Designing a minibinder for a Clostridiaceae sigma-70 factor

A tyrosine sits in the middle of this helical binding site, with a nonpolar patch on one side and a group of glutamates on the other. It belongs to our target, a DNA-directed RNA polymerase sigma-70 factor from Clostridiaceae.

Target sequence: METVNFEIYEDSNKINSTQTTVTEFTEIYTAYYKRVFKYICYRIDDQNMAEELCSQVFERIIAKYSSFSKNKMTFEGWIFAIARNTITDYYRKNKRGFHFSLDYIIDIVSSKPSPDELILIEENNSYLFRALAHLSERDRAVVSMKYGAELRNTEIAKLMELSESNVSVILCRSLKKLQKKLIRGGFKYE

The starting minibinder, 64 residues long: SSKRLLLRVILEFAALEAEAGDPEEARRIYRRAMELHRNGASEEEFRALLRYALRSLERAKRRQ

Modelled complex:
């Protein structure tokens, strides 16, 4: 079929309203992609699958946008609820449960990073990366929301159905595990 | 309708891919989107193409 004129989608006011919504989706993608991808990478031990799940998150955001309600949660919280549910659905369908392999972390640390791995391996996040291998699935989810998704503790508490106190305890405990591990590894921070 | 929304979003992401330096892949996505539209494809086929367009855009951005 020949290329259709782009004007076929501009012949009514309804089309103009749809065009405004379309622009919002590219803005949403641009604003949230790195945070969503980082969050997924902290929870999924397969880089190709993490890329696929990230694309599914944004497809789902677009498909469900009309059902978003500001009265129930923040837009940011809603985006990461979709991301969490996408990961949970993946693990349910594959019957693996939530796994995070030490071998996956070691490979990233010890090999040249791909462009996608560079998002995960910033100097500020390298020690979080090593700590992920030693966290329980729940603690990893909380850490991933805090440092990958950059959510506030109140939002994490709501998403994880935990108290804010529990979120703080988990974060503190997880950071102490990282700190202890880095000190034993011979890293010195001034 | 939701198919029309998905079509327009796919075309917008294809335009972003052309700007990211892969106009050939952008044209392939555009052509596929128009084929789906012309053939009355299912919503799931449009959703699959959208997921492909999103992944393709990220690959194009990484090559820059």

The binder's first helix lies across target V22, F25 and I62, and its third faces target E51, E52 and E59. Both reach the tyrosine, Y29. All structures and binding effects here are computed, not measured. Each variant is compared with the template, meaning the best design so far.

1. S2M + Y30E changes binder residues in the first and second helices, neither in steady contact with the target. The variant is predicted to gain affinity, and it becomes the template. M2 now rests against target A63, while E30 makes no lasting contact. The added nonpolar contact may explain the gain, though neither edit is tested alone.

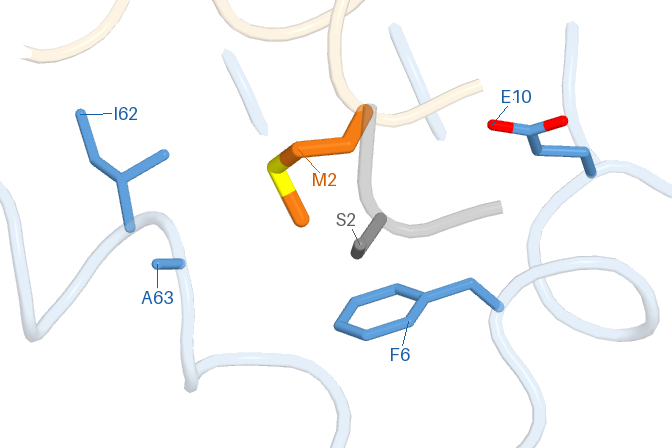
S2M near target F6, E10, I62 and A63, with the old side chain gray, the new one orange and target residues blue. Throughout, dashed lines are the polar contacts of just the one model drawn; a bond that most other predictions lack is treated as absent in the text.

2. R4V + R47H replaces two binder arginines, which form salt bridges with target E10 and E59, respectively. The modelled complex seems far more loosely bound, so the template stays. The binder has no reliable placement. Histidine is shorter than arginine and mostly neutral, so losing the E59 bridge is a plausible cause, but R4V may contribute.

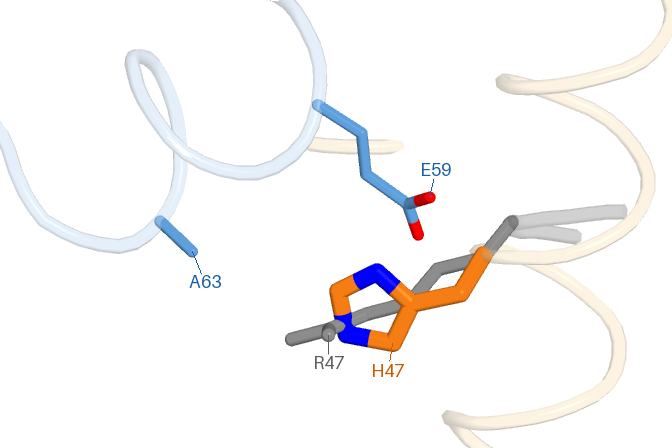
R47H beside target E59 and A63.

3. L5F enlarges a first-helix leucine that only grazes target T21 and V22. Should it be adopted, the target is expected to be held about equally tightly, so L5 stays. The ring reaches target V22, F25 and I62, but other contacts shift, with binder M2 leaving A63 and V9 leaving F25. Gains and losses may cancel.

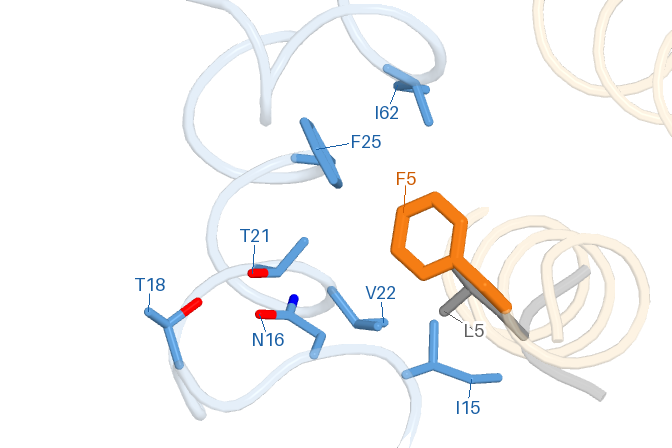
L5F among target I15, N16, T18, T21, V22, F25 and I62.

4. V9W + R62K alters a valine nestled among target V22, F25 and I62, and an arginine paired with target E51. The variant is predicted to lose much of its affinity and is dropped. No dependable bound structure emerges. Lysine keeps the positive charge, so crowding by tryptophan is the likelier cause, though the effects cannot be separated.

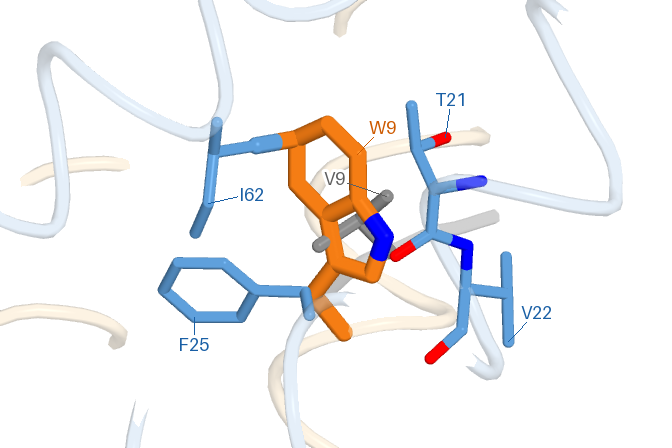
V9W with target T21, V22, F25 and I62.

5. L50N swaps a third-helix leucine lying against target E59 and I62. With this edit, the computed complex seems far looser, and L50 is kept. The binder's position becomes uncertain. A small polar amide probably cannot cover I62 and the carbon stem of E59 as leucine does.

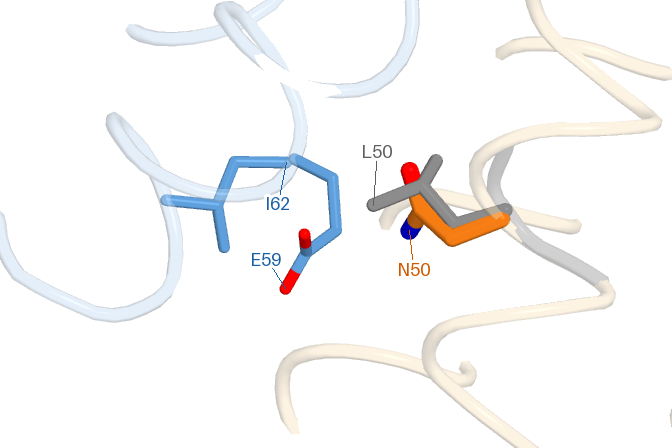
L50N, overlaid on the earlier design's pose, with target E59 and I62.

6. R51Q changes a third-helix arginine that forms salt bridges with target E52 and E59 and lies along S55 and Q56. Were it adopted, the predicted hold on the target would be far weaker, so the template stands. No clear docking arrangement remains. Glutamine can form hydrogen bonds, but this acidic spot probably calls for a positive charge.

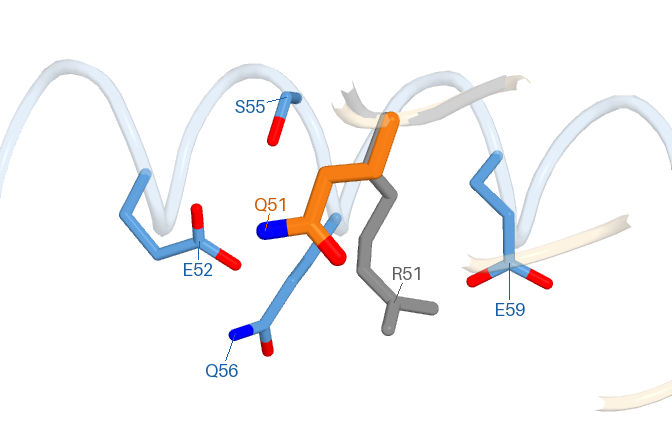
R51Q, overlaid on the earlier design's pose, with target E52, S55, Q56 and E59.

7. R51T puts threonine in place of the same arginine between target E52 and E59. Predicted affinity falls steeply, and R51 remains. Again the binder cannot be placed with confidence. Both replacements give up charge and reach, which suggests that these are what the position needs.

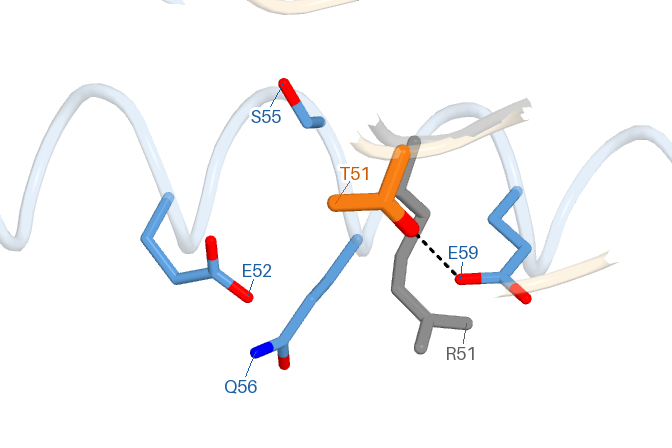
R51T facing target E52, S55, Q56 and E59.

8. V9F + E12S edits the valine against target V22, F25 and I62, plus a glutamate one turn along that touches V22 and T26. The modelled complex seems much more loosely bound, and neither edit is kept. Its geometry is too uncertain to assign contacts. A ring at position 9 may crowd the patch, while serine may cover too little of it.

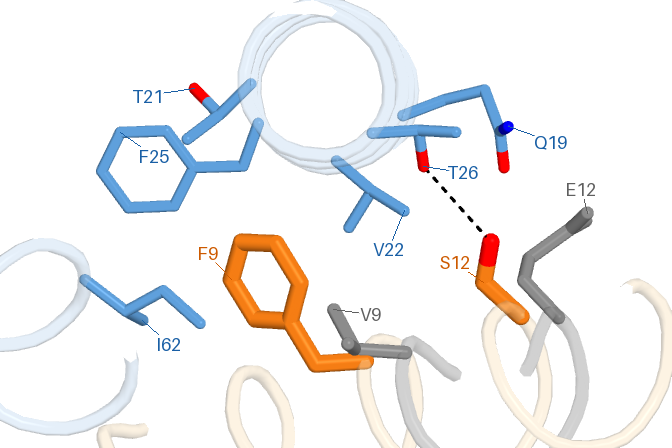
V9F + E12S with target Q19, T21, V22, F25, T26 and I62.

9. P23D replaces a second-helix proline with no lasting target contact. Should it be adopted, the target is predicted to be held about as tightly, and the template keeps P23. The aspartate also stays clear of the target, which probably explains why it matters so little.

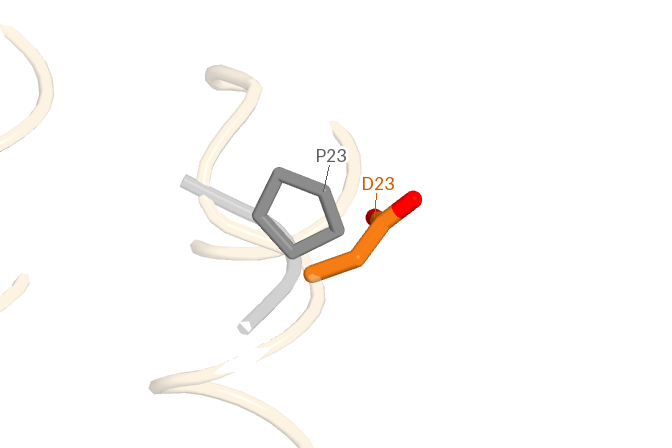
P23D, with no target residue close enough to draw.

10. E12H changes the first-helix glutamate that touches target V22 and T26. The variant is expected to gain affinity, and it becomes the template. H12 keeps both contacts and adds a hydrogen bond to T26. Elsewhere, binder L5 picks up target T21 while L50 loses I62. The new bond probably helps, and a mostly neutral ring may suit this uncharged surface better than a carboxylate.

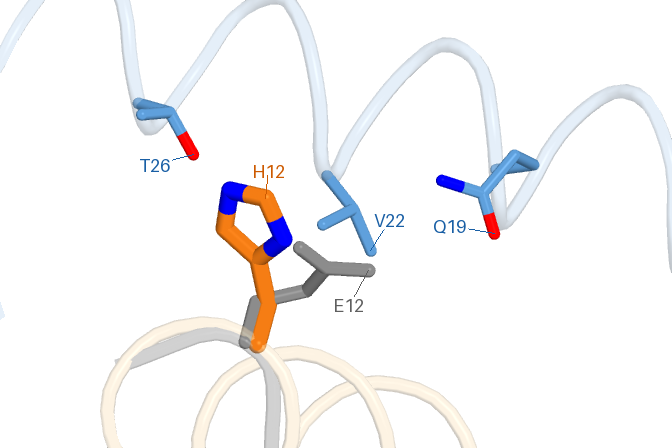
E12H beside target Q19, V22 and T26.

11. V9L adds a carbon to the valine, which in this template contacts target V22 and F25. With V9L, the computed complex seems far more loosely bound, so V9 stays. Leucine keeps those contacts and reaches I62, but binder M2, L5 and F13 lose touch with target A63, I62 and T26, respectively. Extra length may prop the helix away from the surface, which would also fit the tryptophan and phenylalanine variants.

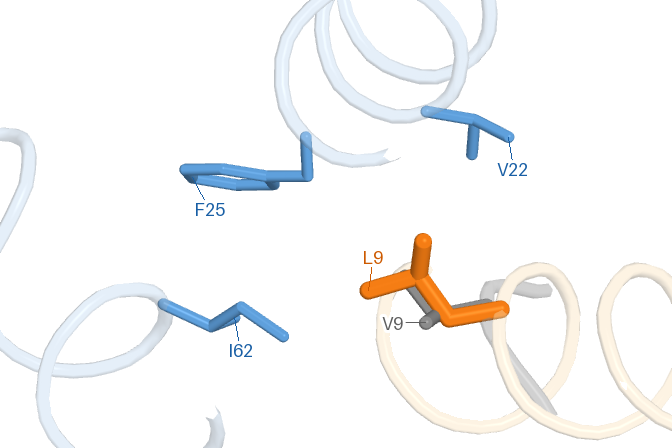
V9L against target V22, F25 and I62.

12. L5R puts a charge where leucine now meets target T21 and I62. Should it be adopted, the target is expected to be held far more weakly, so it is set aside. The binder finds no convincing seat. Since phenylalanine is tolerated here, the likely problem is burying charge in a nonpolar patch, more than size.

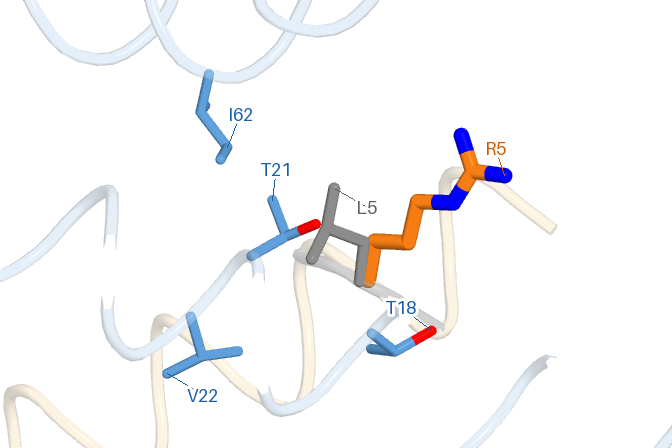
L5R, overlaid on the earlier design's pose, with target T18, T21, V22 and I62.

13. R47K + E58I alters the arginine paired with target E59 and a glutamate that hydrogen-bonds to target Y29 and leans on Y33. A large loss of affinity is predicted, and the template is unchanged. K47 touches E59 without a salt bridge, while I58 touches target Y29 and C54 without the hydrogen bond. New nonpolar contacts apparently cannot replace these polar links, though either edit could dominate.

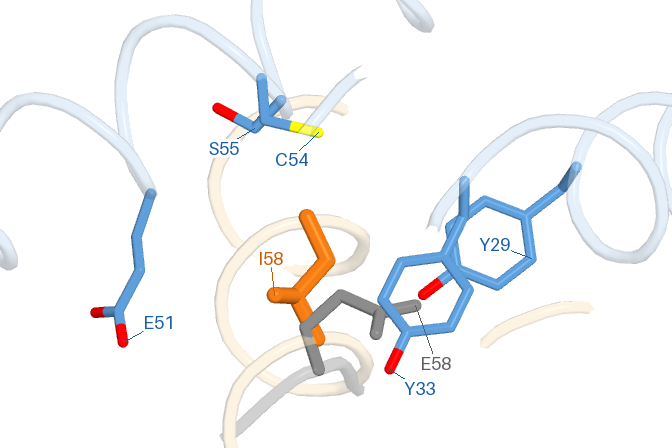
E58I, with the old binder overlaid on the new pose, near target Y29, Y33, E51, C54 and S55.

14. R4E reverses the charge of a first-helix arginine that has no steady target contact in this template. The modelled complex seems more tightly bound, and the edit is carried forward. E4 has no steady partner either, so contacts do not explain the gain. One possibility is that a negative charge near the helix's N-terminus stabilizes the binder.

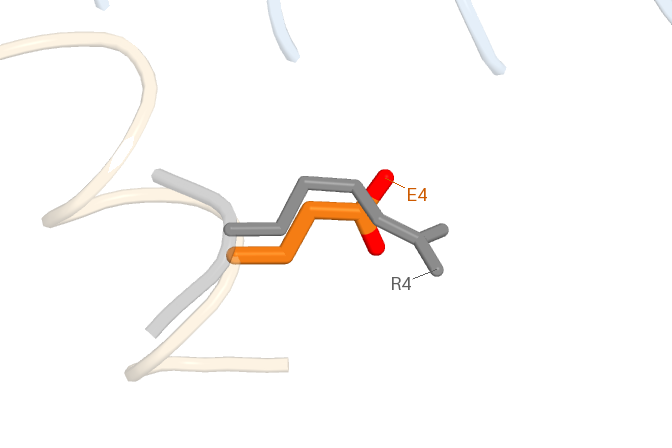
R4E, with no target residue close enough to draw.

15. F13D + R55E replaces a ring resting on target F25, T26 and Y29, and an arginine that pairs with target E52 and touches E51 and S55. Were both adopted, the predicted grip would be far weaker, so the template stands. No trustworthy bound arrangement appears. Lost aromatic packing and repulsion from the target's glutamates are both plausible causes.

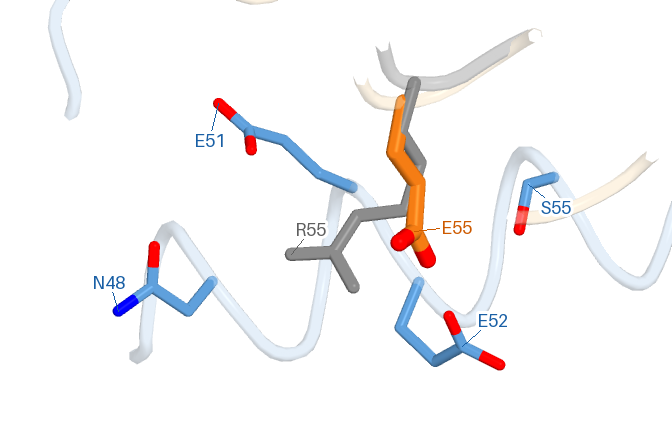
R55E, overlaid on the earlier design's pose, with target N48, E51, E52 and S55.

The best design overall carries S2M + R4E + E12H + Y30E. It is predicted to bind far better than the start, with a confidently modelled interface.

Final sequence: SMKELLLRVILHFAALEAEAGDPEEARRIERRAMELHRNGASEEEFRALLRYALRSLERAKRRQ

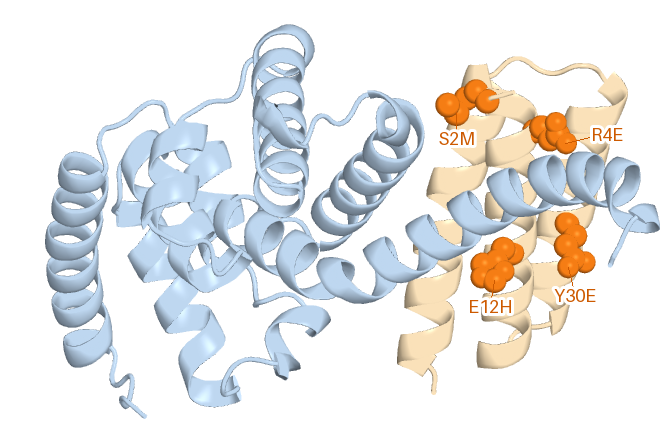
The final complex, with the target pale blue, the binder pale orange and side chains that differ from the start as orange spheres.

So what does this target want? On the binder's first helix, the predictions favor a close, largely nonpolar fit: leucine or phenylalanine at 5, compact valine at 9, and histidine at 12 to hydrogen-bond with target T26. Binder F13 covers target F25 and Y29, and M2 reaches A63, though neither position is edited alone. Off the interface, glutamate is preferred to arginine at 4.

On the third helix, they favor leucine at 50 and arginines facing the target's glutamates. The evidence is clearest for R51, with R47, R55, R59 and R62 extending the salt-bridge network. Binder L54 and E58 meet the target's Y29, the latter through a hydrogen bond. The predictions argue against extra bulk at 9, positive charge at 5, a small polar residue at 50 and a short neutral one at 51. Paired edits add caution about acids at 13 and 55, and about giving up the polar links at 47 and 58.